# Antibody Fv variants against a Bacteroidota CoA-binding domain

The target is a CoA-binding domain-containing protein from Bacteroidota, and the sequence shown may be a single domain of it. The binding site consists mostly of loops, bordered by helices.

Target sequence: MKKTLVLGASENPTRVSYDAVRRLRAKGHEVLAVGLREANIFGVDIQKGQPQIEAVDTITLYLNPERQKEYYDYILGLQPKRIIFNPGTENFELLRMAKEKGIETEIACTLVMLSVGHY

Starting Fv: VH: QVQLVQSGAEVKKPGSSVKVSCKASGYISPLLEINWVRQAPGQGLEYLGIILTDAGVPNYNEKFKGRVTITADKSTSTAYMELSSLRSEDTAVYYCARQTLYYEGSDSGLDVWGQGTMVTVSS VL: DVVMTQSPLSLPVTLGQPASISCRSSQSLLDNSDVNYLYWFQQRPGQSPRRLIYQASNRASGVPDRFSGSGSGTDFTLKISRVEAEDVGVYYCMQDLTATPTFGQGTKLEIK

All structures and binding outcomes described here are computed, and none comes from an experiment. Numbering is sequential along each chain and follows no antibody scheme. Binder residues are marked VH or VL, and unmarked residues belong to the target.

In the starting model, the VH loops lie mainly along target residues P13 to V16. The first VL loop reaches R15, L36, L63, N64 and R67, while the third meets E11, N12, R15 and R37. Each mutant is built from and compared with the working design, the best one so far.

## VH L101A and VL D34F

Combining VH L101A with VL D34F is predicted to impair binding. VH L101 originally rests against T14 and D19, while VL D34 hydrogen-bonds to N64 and forms a salt bridge with R67. The mutant cannot be placed reliably on the target. Alanine offers less surface and phenylalanine cannot replace a carboxylate, so either edit could be responsible. Neither is kept.

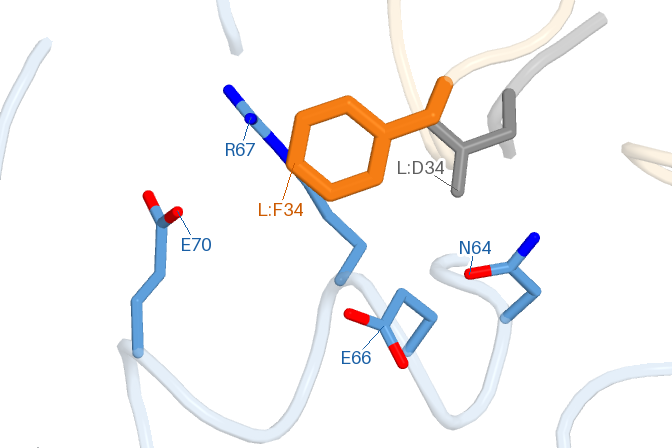
VL D34F beside N64 and R67, with the old side chain in gray, the new one in orange and target residues in blue. In every panel, a dashed line is a polar contact in that particular model; a bond that most other predictions lack is treated as absent in the text.

## VH L52R and VL L97R

VH L52R with VL L97R gives a large predicted loss. Beforehand, VH L52 only grazes D19 and R22, and VL L97 lies against R37, with backbone hydrogen bonds to N12 and R37. The mutant's binding geometry is uncertain, but repulsion between the new arginines and R22 or R37 is plausible. The starting Fv remains the working design.

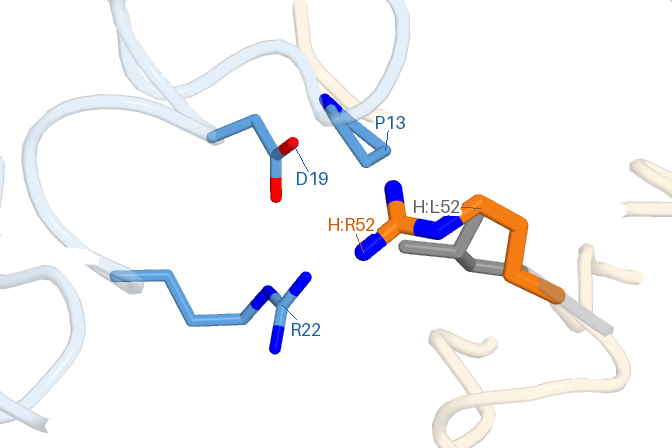
VH L52R near P13, D19 and R22, with the mutant overlaid on the earlier design's pose.

## VH E104Y and VL N32M

With VH E104Y and VL N32M, predicted affinity rises sharply. VH E104 has no stable partner, whereas the tyrosine meets P87. VL N32 hydrogen-bonds to the backbone of G8, A9 and L36. Methionine gives up those bonds, settles among G35, L36, L63 and Y71, and pairs its backbone with that of N64. VH L52 also gains contact with P13.

Both edits put more hydrophobic side chains against nonpolar surface, which may explain the result, although their contributions cannot be separated. Both are carried forward.

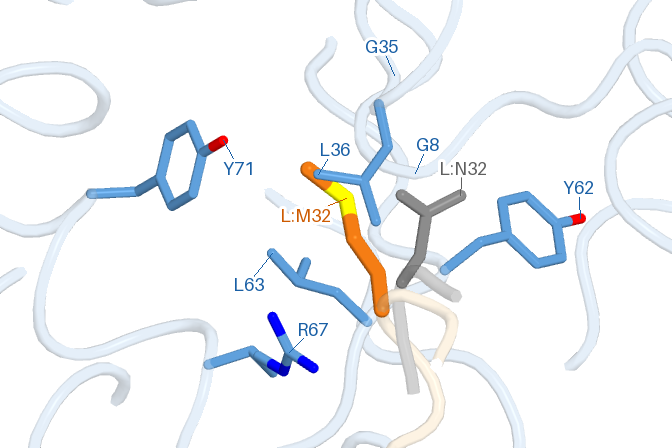
VL N32M among G35, L36, L63 and Y71.

## VH A55Q and VL T98N

The mutant carrying VH A55Q and VL T98N is expected to reduce affinity greatly. VH Q55 touches R22 as the alanine does, and VL N98 keeps the backbone bond to N12 while adding contact with E11. Despite some new packing elsewhere, the VL D34 salt bridge to R67, the VH Q99 hydrogen bond to T14 and the VL A99 contact with E11 disappear. These indirect losses may outweigh the additions, and the pair is dropped.

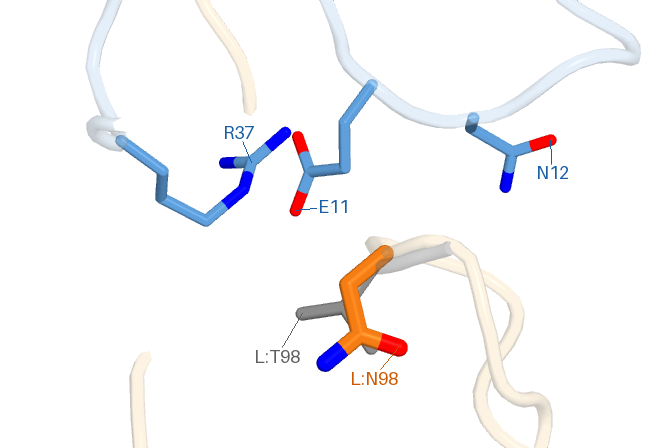
VL T98N with E11, N12 and R37.

## VH E33F and VL S33Q

A large predicted gain follows from VH E33F with VL S33Q. The glutamate has no persistent contact in the working design, while phenylalanine covers P13 and T14. VL Q33 retains the serine's backbone bond to N64 and extends to Y62 and L63. Elsewhere, VH L101 picks up V16, VH L52 leaves P13, and VL D31 loses its backbone bond to R67.

Aromatic rings sit well against proline, and glutamine reaches farther than serine, so either edit may improve the fit. Both enter the working design.

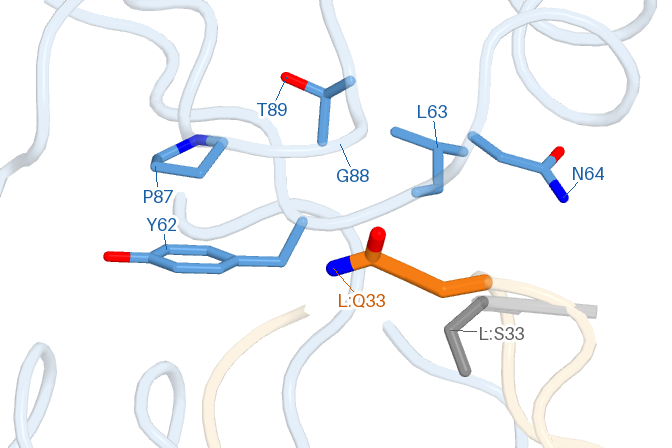
VL S33Q near Y62, L63 and N64.

## VH L52Y

VH L52Y alone leaves predicted affinity about the same. Leucine brushes R22, and tyrosine makes only glancing contact with D19 and R22. The position seems too peripheral for the ring to matter, and leucine stays.

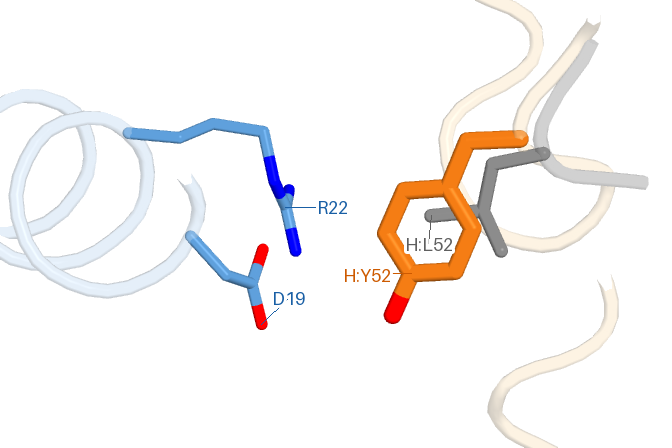
VH L52Y beside D19 and R22.

## VL M32L and VL Y37Q

Together, VL M32L and VL Y37Q are predicted to have little effect on binding. Leucine preserves the contacts with L36, L63 and R67 and the backbone bond to N64, exchanging G35 and Y71 for G8. Glutamine, like tyrosine, lies against R15 and hydrogen-bonds to it. Each replacement appears to do much the same job as its predecessor, though opposing effects could cancel. The working design is unchanged.

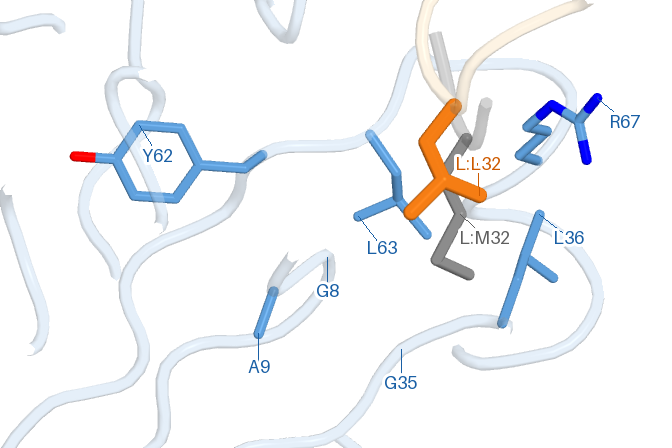
VL M32L among G8, L36, L63 and R67.

## VH L101I and VL A99L

Predicted affinity falls steeply with VH L101I and VL A99L. Isoleucine adds R15 and D19 to the leucine's contacts with T14 and V16. VL L99 stays against E11, gains a backbone bond to it and reaches P13, while VH N59 loses contact with that proline. These mostly added contacts do not explain the outcome. Neither edit is retained.

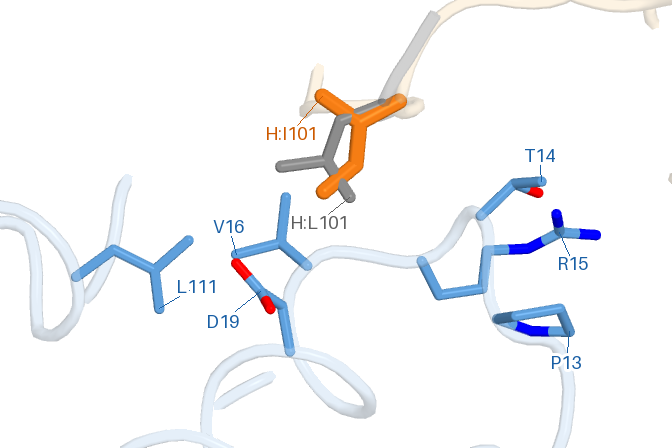
VH L101I with T14, R15, V16 and D19.

## VH L52E and VH N59S

Pairing VH L52E with VH N59S brings no clear change in predicted binding. The faint contact of VH L52 with R22 and the contact of VH N59 with P13 both vanish, and neither new residue engages the target consistently. Both contacts therefore seem dispensable. The edits are not adopted.

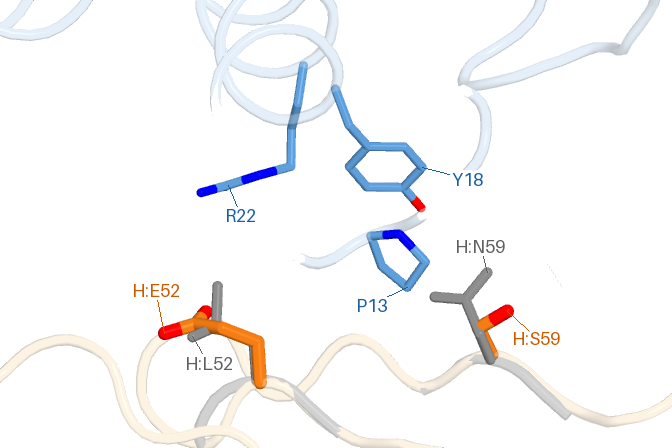
VH N59S and VH L52E near P13, Y18 and R22.

## VL Y37W

The single edit VL Y37W is predicted to improve binding. Tryptophan remains against R15 but lacks the tyrosine's hydrogen bond to it. VH Y102 gains contact with R15 and VL D31 recovers its backbone bond to R67, while VH Q99 loses a hydrogen bond to T14. The broader ring may suit the flat, charged end of the arginine through a cation–π interaction. Tryptophan joins the working design.

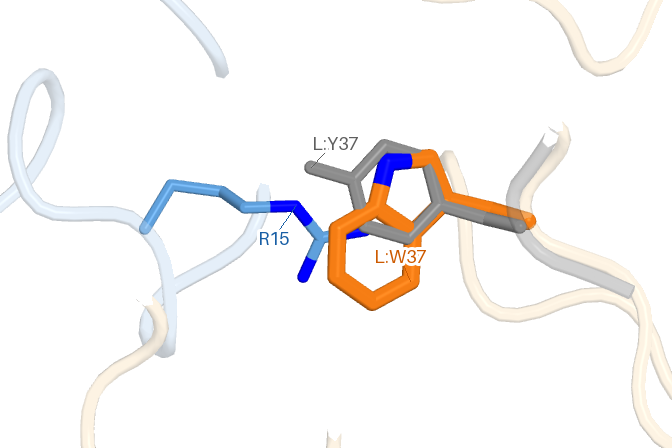
VL Y37W next to R15.

## VL Q33G and VL W37E

VL Q33G with VL W37E is predicted to impair binding severely. Glycine keeps the backbone bond to N64 but loses Y62 and L63. Glutamate replaces the ring's contact with R15 by a salt bridge. In addition, VH L101 parts from R15 and VH Y104 from P87. An exposed charge pair may be poor compensation for the lost packing, but neither edit can be blamed individually. Both are discarded.

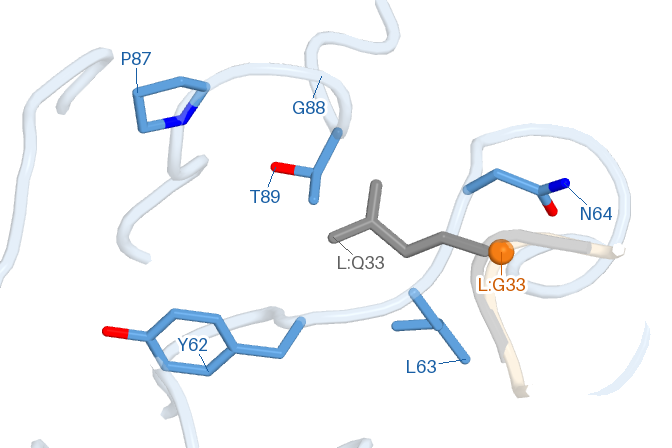
VL Q33G near Y62, L63 and N64.

## VL W37V

On its own, VL W37V produces a predicted loss. Valine scarcely reaches R15, against which the tryptophan rests. Other contacts rearrange: VH Q99 regains its bond to T14, but VH L101 loses R15, VH Y104 loses P87, and VL M32 trades Y71 for R67. A short, branched side chain probably covers too little of R15, and tryptophan stays.

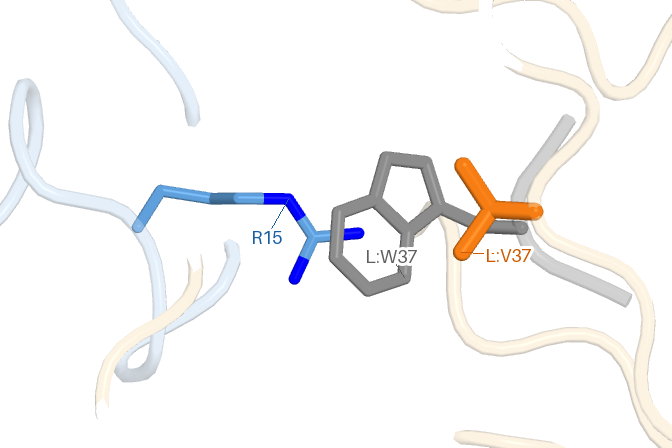
VL W37V next to R15.

## VH Y104R and VL T98R

Predicted affinity holds roughly steady with VH Y104R and VL T98R. VH R104 keeps the tyrosine's contact with G88 but loses P87. VL R98 preserves the threonine's contacts with N12 and R37 and adds a salt bridge to E11, while bringing its positive charge close to R37. New VL backbone bonds form to R37, and VL Q33 leaves Y62 and L63. These changes may offset one another, and the pair is not carried forward.

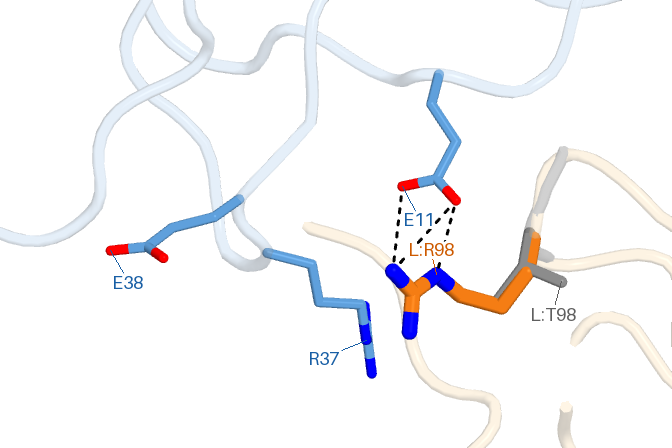
VL T98R with E11, R37 and E38.

## VH N59I and VL L30E

VH N59I with VL L30E is expected to leave affinity essentially unchanged. Isoleucine maintains contact with P13 but loses the asparagine's hydrogen bond to Y18. VL L30 skims L36 and R67, whereas glutamate forms a salt bridge with R67. That bridge may add little because VL D34 already pairs with the same arginine. Neither edit is kept.

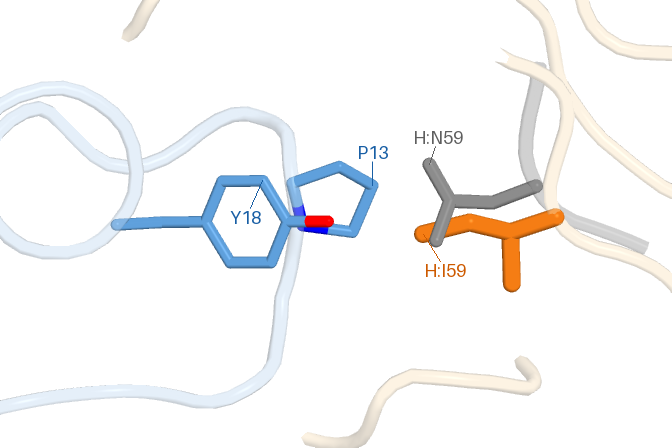
VH N59I beside P13 and Y18.

## Final design and preferences of the site

The best design in the series carries VH E33F, VH E104Y, VL N32M, VL S33Q and VL Y37W. It shows a large predicted gain over the starting Fv, and its interface is modelled with confidence.

Final Fv: VH: QVQLVQSGAEVKKPGSSVKVSCKASGYISPLLFINWVRQAPGQGLEYLGIILTDAGVPNYNEKFKGRVTITADKSTSTAYMELSSLRSEDTAVYYCARQTLYYYGSDSGLDVWGQGTMVTVSS VL: DVVMTQSPLSLPVTLGQPASISCRSSQSLLDMQDVNWLYWFQQRPGQSPRRLIYQASNRASGVPDRFSGSGSGTDFTLKISRVEAEDVGVYYCMQDLTATPTFGQGTKLEIK

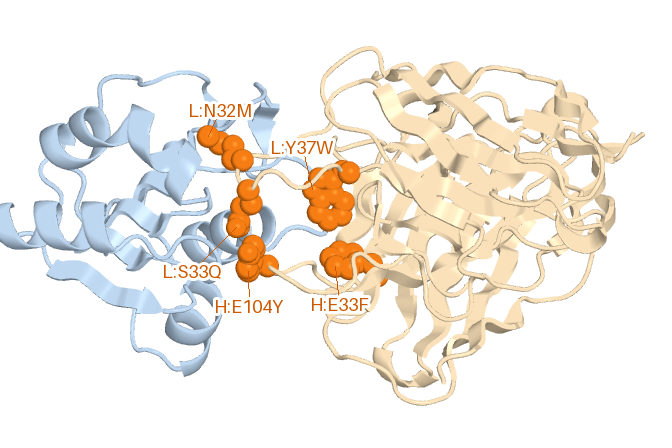
The whole final complex, with the target in pale blue, the binder in pale orange and side chains that differ from the start as orange spheres.

The predictions favor aromatic side chains against the target's loops: phenylalanine at VH 33 over P13 and T14, tryptophan at VL 37 against R15, and tyrosine at VH 104 by P87 and G88, where arginine is also tolerated in a paired edit. They also favor methionine or leucine at VL 32, beside L36 and L63, and a side chain with glutamine's reach at VL 33. Only the tryptophan's predicted benefit is isolated by a single edit.

Polar contacts surround this packing. The aspartates VL D34 and VL D96 pair with R67 and R15, and backbone hydrogen bonds link VH Y102 to T14 and V16, VL M32 and VL Q33 to N64, and VL T98 to N12.

The predictions disfavor a short side chain such as valine at VL 37. On the evidence of paired edits, they also argue against glycine at VL 33 with glutamate at VL 37, arginines at VH 52 and VL 97, glutamine at VH 55 with asparagine at VL 98, and replacing VH L101 along with VL D34 or VL A99. No mutant that adds a salt bridge shows a predicted gain, so the modelled site appears to reward close fit more than extra charge pairs.